# Shaping a minibinder for a DivIVA domain-containing protein

The surface covered by this minibinder lies almost entirely on helices of a bacterial DivIVA domain-containing protein, and it mixes charged, polar, aromatic and methionine side chains. The 79-residue binder rested against it with two helices of its own.

Target sequence: MEEQINERLYQVYEQICMVEMRPLRDFVLAVKSGAYGEFSTDEVVEFLRWIESNMLQNIQMKAMEGQRFADMADQAAEETSRLFEELIAELEKP

Starting binder sequence: SRREIRKRLLREFLDKFKAYVEAAKRYARRTGDVERAKYYLRDGRRRMQRMLDYLGGAGDEELLEEVEEALEEVDRLIA

All structures and effects described here came from computer predictions, and none was measured. Each design was made from the best design so far and compared with it, and its edits were carried forward only if it came out ahead.

## Design 1: F17Y

F17Y was predicted to diminish binding. Phe17, on the binder's first helix, only grazed the target's Gln57, and tyrosine did the same. The added hydroxyl found no hydrogen-bond partner on the target, but the contacts do not explain the loss.

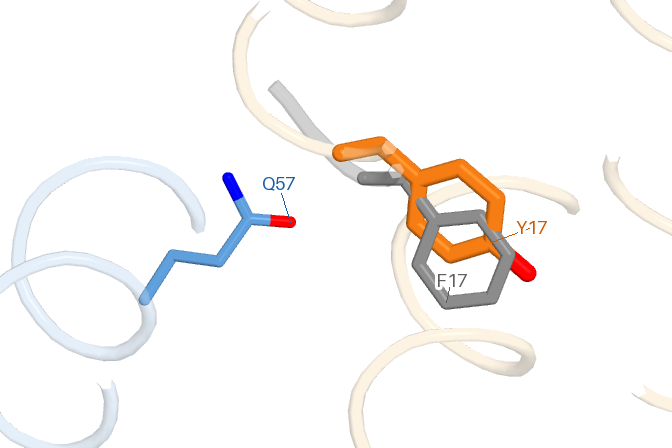
F17Y beside the target's Gln57, with the old side chain in gray, the new one in orange and target residues in blue. These views use one predicted model apiece and draw its polar contacts as dashes; some don't hold up in repeat predictions, and the text doesn't count them.

## Design 2: A24R

With A24R, computed binding went down sharply. The binder's Ala24, on the first helix, had lightly touched the target's Met64, whereas the arginine variant could not be placed reliably. A long, charged side chain probably fitted poorly beside that nonpolar residue.

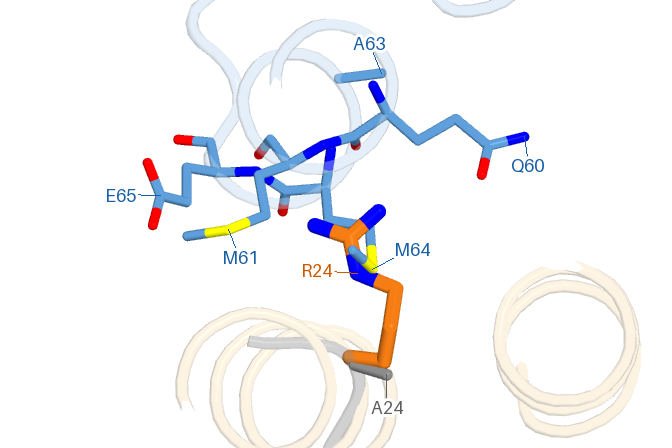
A24R laid onto the earlier pose, near the target's Gln60, Met61, Ala63, Met64 and Glu65.

## Design 3: R36W

R36W brought a predicted loss. Arg36, on the binder's second helix, had brushed the target's Ala70 and Asp74, and with tryptophan the binder's position became uncertain. A flexible positive group may have suited the vicinity of an aspartate better than a rigid ring did.

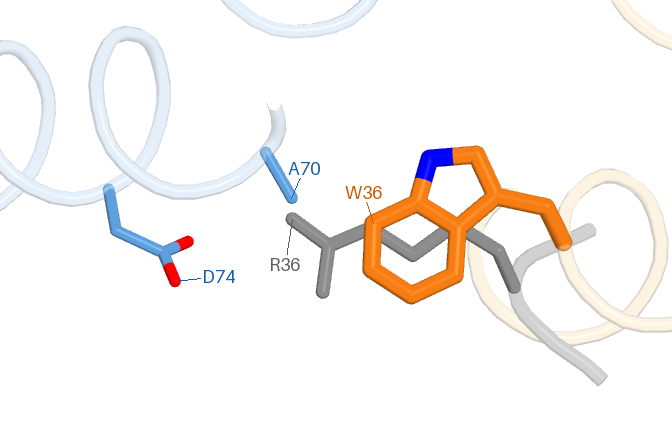
R36W with the target's Ala70 and Asp74.

## Design 4: I5L

I5L was predicted to boost binding, and it was carried forward. Near the start of the first helix, the binder's Ile5 had rested against the target's Asn6. Leucine instead made light contact with the target's Asn6, Leu9, Tyr10 and Glu43, while the binder's Arg2 lost its contact with Asn6. Moving the side chain's branch away from the backbone may have spread its nonpolar surface more usefully, and leucine also favors helices.

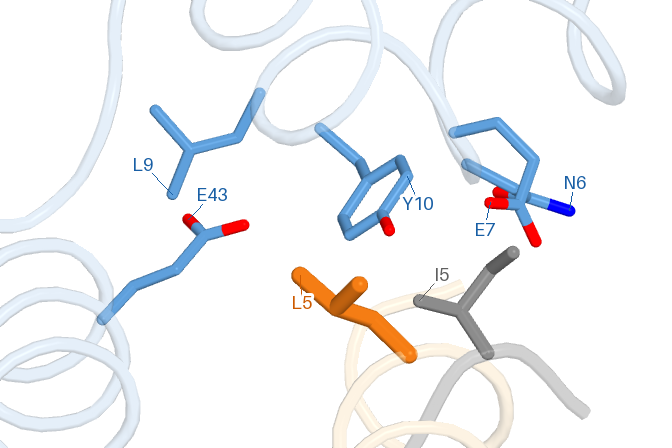
I5L among the target's Asn6, Glu7, Leu9, Tyr10 and Glu43.

## Design 5: R8M + A24F + R50T

R8M + A24F + R50T was predicted to destabilize the complex greatly, and no dependable arrangement emerged. The binder's Arg8 had formed a salt bridge with the target's Glu7 and leaned on its Tyr10, and methionine could not supply that charge. Phenylalanine added bulk where the binder's Ala24 met the target's Met64. Replacing the binder's Arg50 removed a possible repulsion from the target's Arg49, but any benefit was hidden in the combined result.

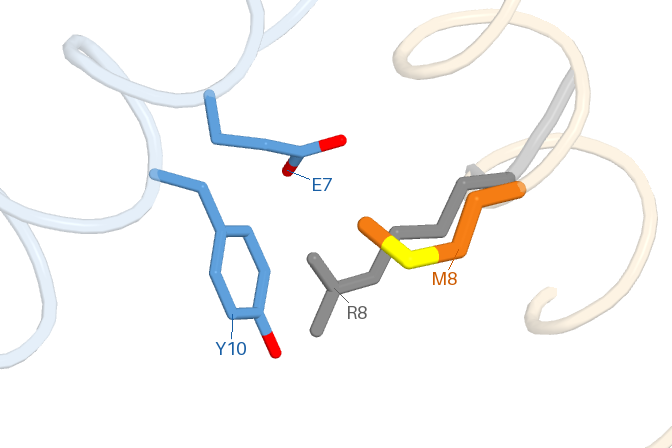
R8M laid onto the earlier pose, beside the target's Glu7 and Tyr10.

## Design 6: S1T + E12L + Y40F

A large predicted loss followed S1T + E12L + Y40F. At the binder's tip, Thr1 kept the backbone hydrogen bond to the target's Asn6, and on the second helix Phe40 kept tyrosine's contacts with the target's Gln60 and Met64. Binder position 12 switched from the target's Trp50 to its Tyr10.

Elsewhere, the binder's Lys16 gained contact with the target's Asn54, but its Arg47 lost a hydrogen bond to Gln60. Giving up that bond and the Trp50 contact may have been costly, though no single edit could be blamed.

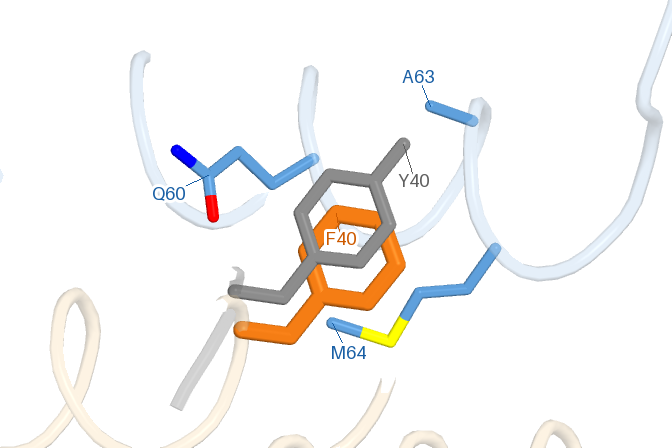
Y40F against the target's Gln60, Ala63 and Met64.

## Design 7: R6V + Y20V + R47N

Computed binding fell steeply with R6V + Y20V + R47N, which left the binder without a reliable placement. Its Arg6 had formed a salt bridge with the target's Glu46. Its Tyr20 had lain across the target's Gln57, Gln60, Met61 and Met64, and its Arg47 along Ser53 and Leu56, both donating or sharing a hydrogen bond with Gln60. All three replacements were shorter and probably lacked the reach for those contacts.

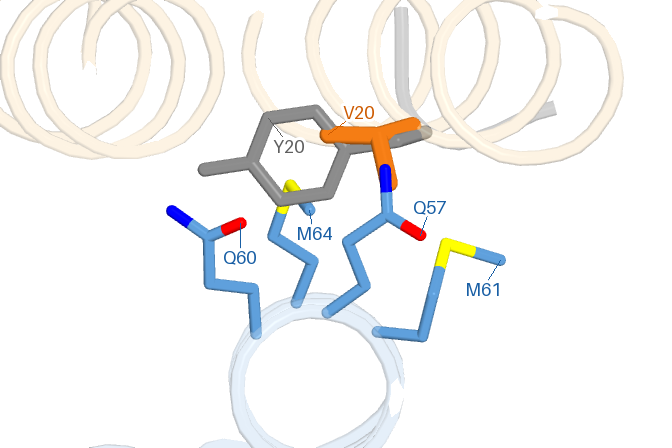
Y20V facing the target's Gln57, Gln60, Met61 and Met64.

## Design 8: F17L + A23I + L55K

F17L + A23I + L55K was predicted to diminish binding severely. All three binder positions had made only light contact: Phe17 with the target's Gln57, Ala23 with Met61, Met64 and Glu65, and Leu55 with Glu46 and Trp50. The variant's placement was uncertain, so the cause remained unclear. Lysine could in principle have paired with the target's Glu46, but it also put a charge where leucine had met an aromatic ring.

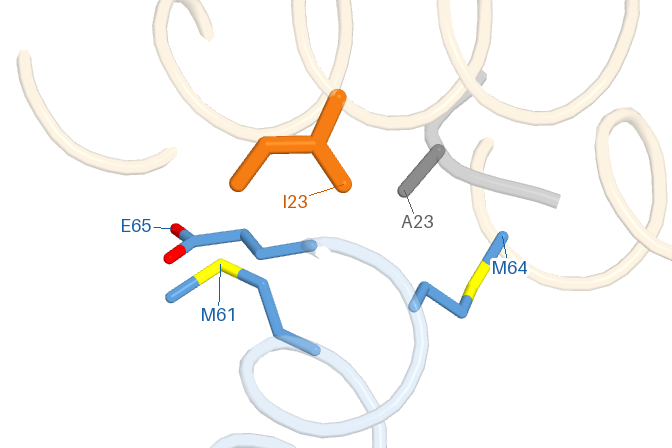
A23I near the target's Met61, Met64 and Glu65.

## Design 9: Y20W

On its own, Y20W produced a large predicted loss. Tyrosine at this first-helix position had fitted among the target's Gln57, Gln60, Met61 and Met64, whereas tryptophan gave no trustworthy complex. Being aromatic was apparently not enough, since the wider ring has a different shape and lacks tyrosine's hydroxyl for bonding to Gln60.

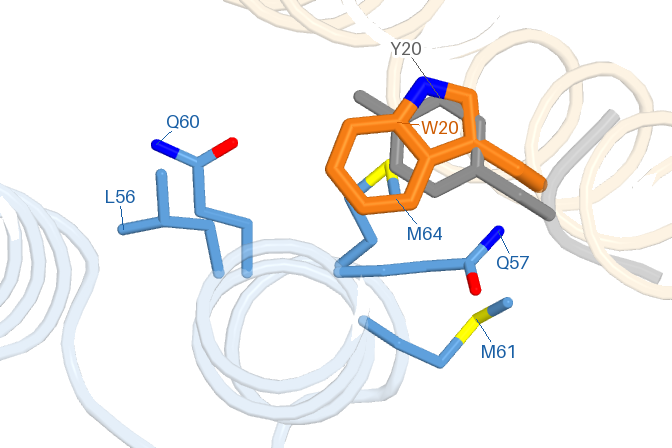
Y20W with the target's Leu56, Gln57, Gln60, Met61 and Met64.

## Design 10: R6M

R6M was predicted to destabilize the complex. The binder's salt bridge to the target's Glu46 disappeared, and methionine found no consistent partner. Other contacts shifted: the binder's Arg2 reached the target's Phe39, its Phe13 traded Gln57 for Trp50, and its Leu9 left Tyr10. The charge pair may therefore have helped hold the first helix in register.

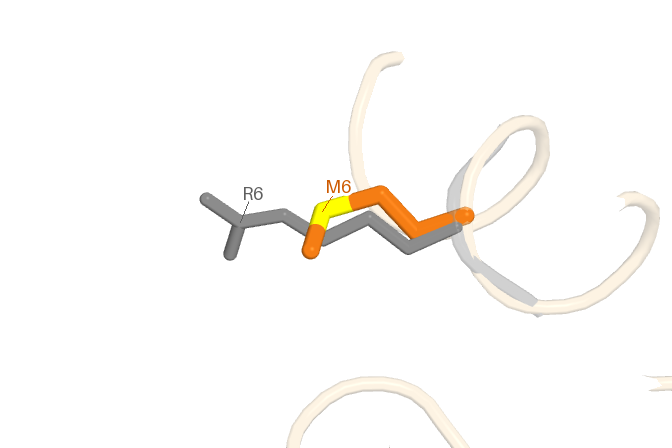
R6M with the old binder laid onto the new pose, where no target residue is close enough to be drawn.

## Design 11: M51Y

Computed binding dropped a long way with M51Y. Met51, on the binder's second helix, had nestled against the target's Arg49, Trp50 and Ser53, while the tyrosine variant could not be positioned with confidence. A flexible, unbranched chain probably followed this surface in a way that a stiff ring could not.

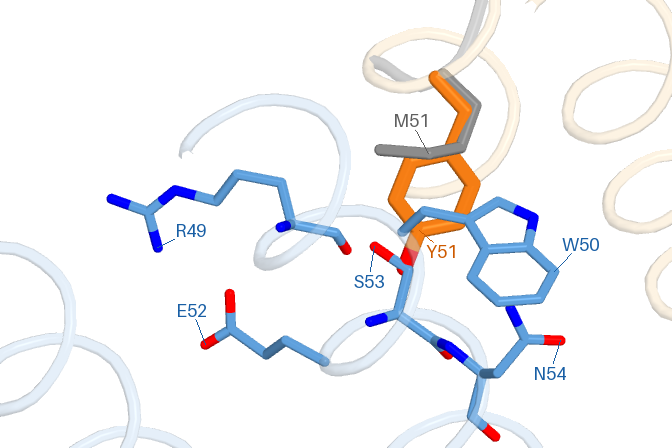
M51Y laid onto the earlier pose, among the target's Arg49, Trp50, Glu52, Ser53 and Asn54.

## Design 12: F13N

F13N was predicted to destabilize the complex severely. Phe13, on the binder's first helix, had covered the target's Ser53, Asn54 and Gln57, and without it no reliable arrangement appeared. Although those partners are polar, they seemed to favor a broad ring lying over them to a small amide offering hydrogen bonds.

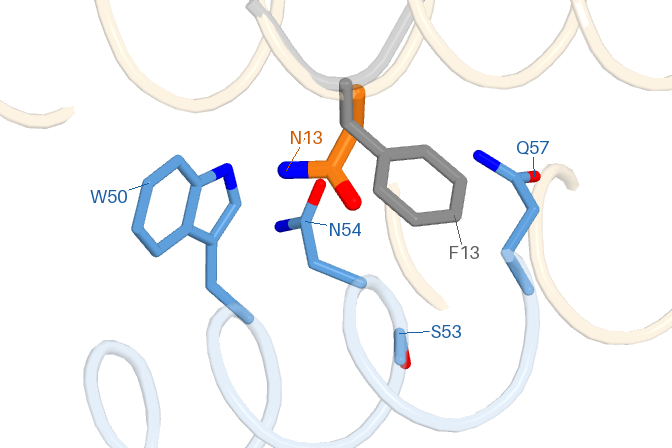
F13N laid onto the earlier pose, beside the target's Trp50, Ser53, Asn54 and Gln57.

## Design 13: L9Q

With L9Q, computed binding went down. The binder's Leu9 had sat against an aromatic cluster formed by the target's Tyr10, Phe47 and Trp50. Glutamine retained only Trp50, including a backbone hydrogen bond to it. The binder's Arg8 also lost the target's Tyr10, and its Tyr20 lost Met61. A polar amide was probably a poor match for this nonpolar patch.

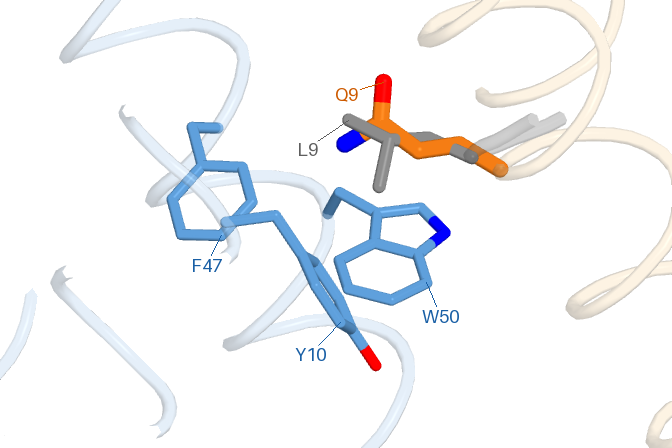
L9Q at the target's Tyr10, Phe47 and Trp50.

## Design 14: Y20S

The outcome of Y20S was a large predicted loss. Serine only skimmed the target's Gln57, Met61 and Met64 and lost Gln60 altogether, while the binder's Arg8 parted from the target's Tyr10. A hydroxyl apparently achieved little here without the ring that filled the space and carried it out to Gln60.

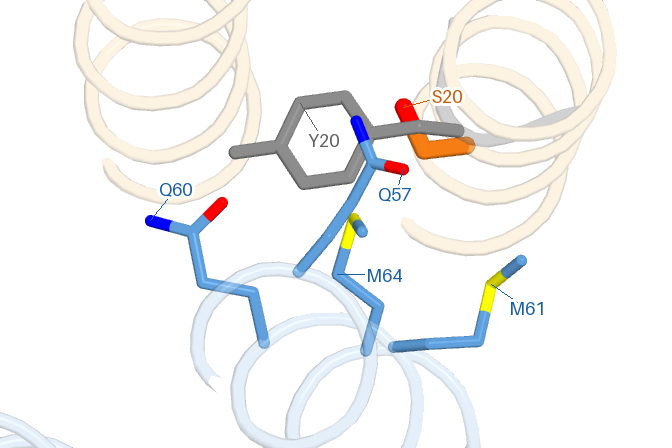
Y20S opposite the target's Gln57, Gln60, Met61 and Met64.

## Design 15: Y20E

Y20E was predicted to diminish binding greatly, and the binder's placement became uncertain. Glutamate can accept hydrogen bonds, but here it exchanged a ring for a negative charge beside the target's Met61 and Met64. Together with the tryptophan and serine variants, this suggested that the site favored tyrosine's particular combination of shape and polarity.

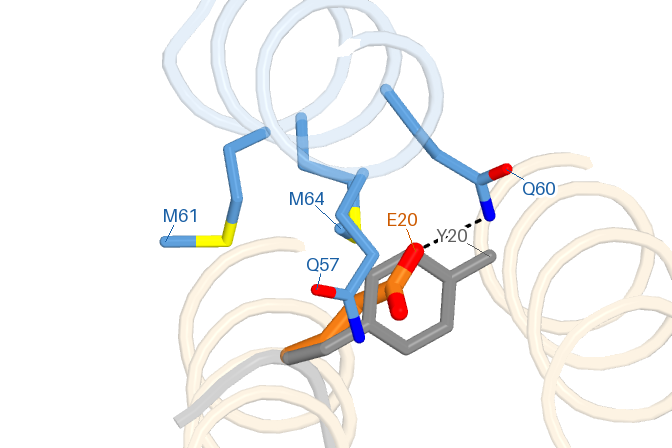
Y20E near the target's Gln57, Gln60, Met61 and Met64.

## Design 16: R8Y + A23L + R47K

R8Y + A23L + R47K sent computed binding far down and yielded no dependable complex. Tyrosine at binder position 8 could not form the salt bridge to the target's Glu7, and leucine enlarged position 23 beside the target's methionines. Lysine at binder position 47 kept the charge but lacked the guanidinium group with which arginine had bonded to the target's Gln60. Any of these changes could have contributed.

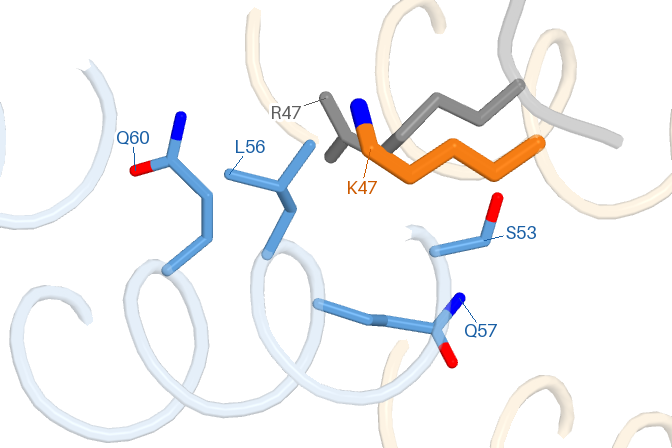
R47K alongside the target's Ser53, Leu56, Gln57 and Gln60.

## Design 17: L5E + R8Y + Y40K

For L5E + R8Y + Y40K, the predicted loss was large, and the binder could not be placed reliably. Glutamate put a negative charge at binder position 5, near the target's Glu43, and position 8 again gave up its salt bridge. Lysine removed the binder ring that had rested on the target's Gln60 and Met64. Both ends of the interface may have suffered, but the effects could not be separated.

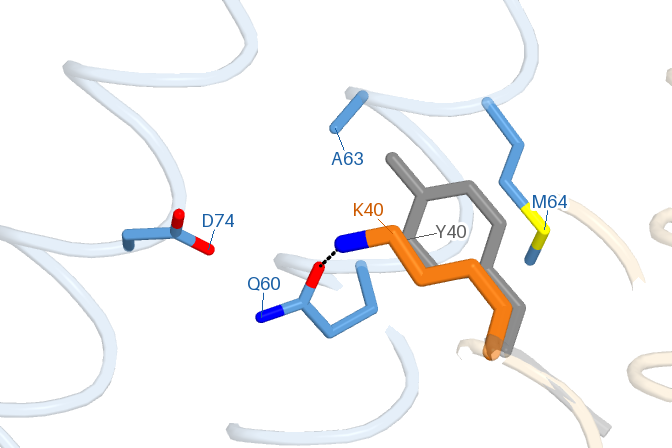
Y40K with the target's Gln60, Ala63, Met64 and Asp74.

## Design 18: K16L + A23V + L55F

K16L + A23V + L55F was predicted to stabilize the complex, and all three edits were carried forward. The binder's Leu16 exchanged lysine's hydrogen bond to the target's Asn54 for close contact with Asn54 and Gln57. Its Val23 pressed against the target's Met64 and Glu65, and its Phe55 against Glu46 and Trp50, where the earlier residues had touched only lightly.

The binder's Ala24 also settled against the target's Met64, and its Arg47 added a hydrogen bond to Gln57. A snugger fit probably explained the gain, although the credit belonged to the set. The larger isoleucine and leucine at position 23 had appeared only alongside other edits, so valine was not shown to be superior to them.

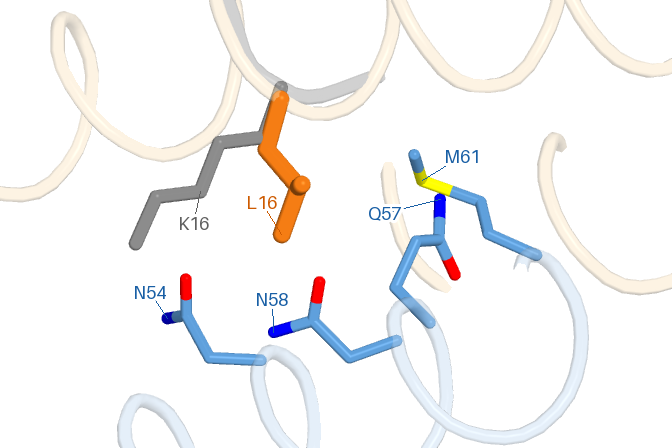
K16L beside the target's Asn54, Gln57, Asn58 and Met61.

## Design 19: D43N

D43N gave a predicted gain and was kept. Asp43, on the binder's second helix, had formed a hydrogen bond with the target's Gln60, whereas asparagine lay against Gln60 without that bond. The contacts alone do not explain the improvement, but a neutral amide may have been easier to bury than a charged carboxylate.

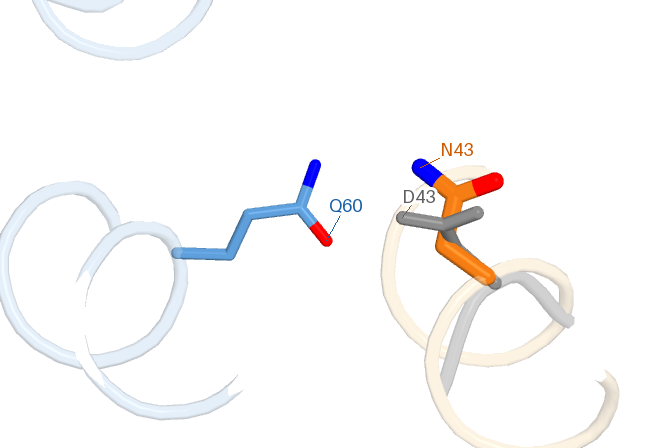
D43N next to the target's Gln60.

## What the predictions favor against this target

Design 19 was the best overall, carrying I5L + K16L + A23V + D43N + L55F. Its computed binding was far above that of the starting binder, and its interface was predicted with confidence.

Final binder sequence: SRRELRKRLLREFLDLFKAYVEVAKRYARRTGDVERAKYYLRNGRRRMQRMLDYFGGAGDEELLEEVEEALEEVDRLIA

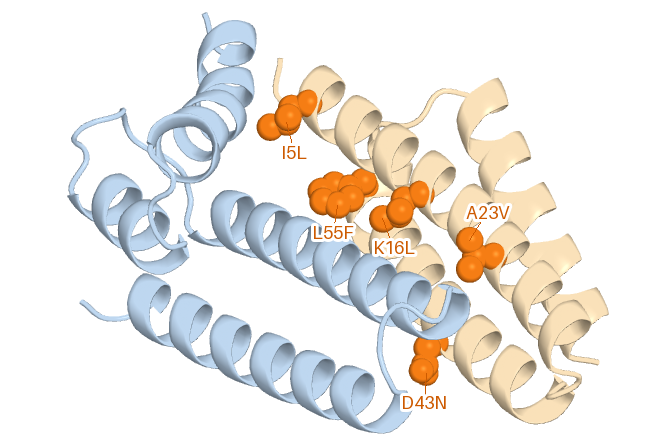
The final complex, with the target in pale blue, the binder in pale orange and the side chains that differ from the start as orange spheres.

The predictions favor a closely fitted, largely nonpolar binder face, even over the target's polar residues. Binder positions 9, 13, 20 and 51 appear to carry the interface: leucine at 9 for the target's aromatic cluster, phenylalanine at 13 over Ser53, Asn54 and Gln57, tyrosine at 20 between the glutamines and methionines, and flexible methionine at 51 beside Trp50.

Around this core, they favor leucine at binder position 5, neutral asparagine at 43 and, as a set, Leu16, Val23 and Phe55. Arginine at binder position 6 suits the target's Glu46. The binder's Arg8, Tyr40 and Arg47 also look worth keeping, though they were changed only in combinations.

The predictions argue against small or polar substitutes in the core, bulkier rings at binder positions 20, 36 and 51, a hydroxyl on its Phe17, and a long, charged side chain at position 24, next to the target's Met64.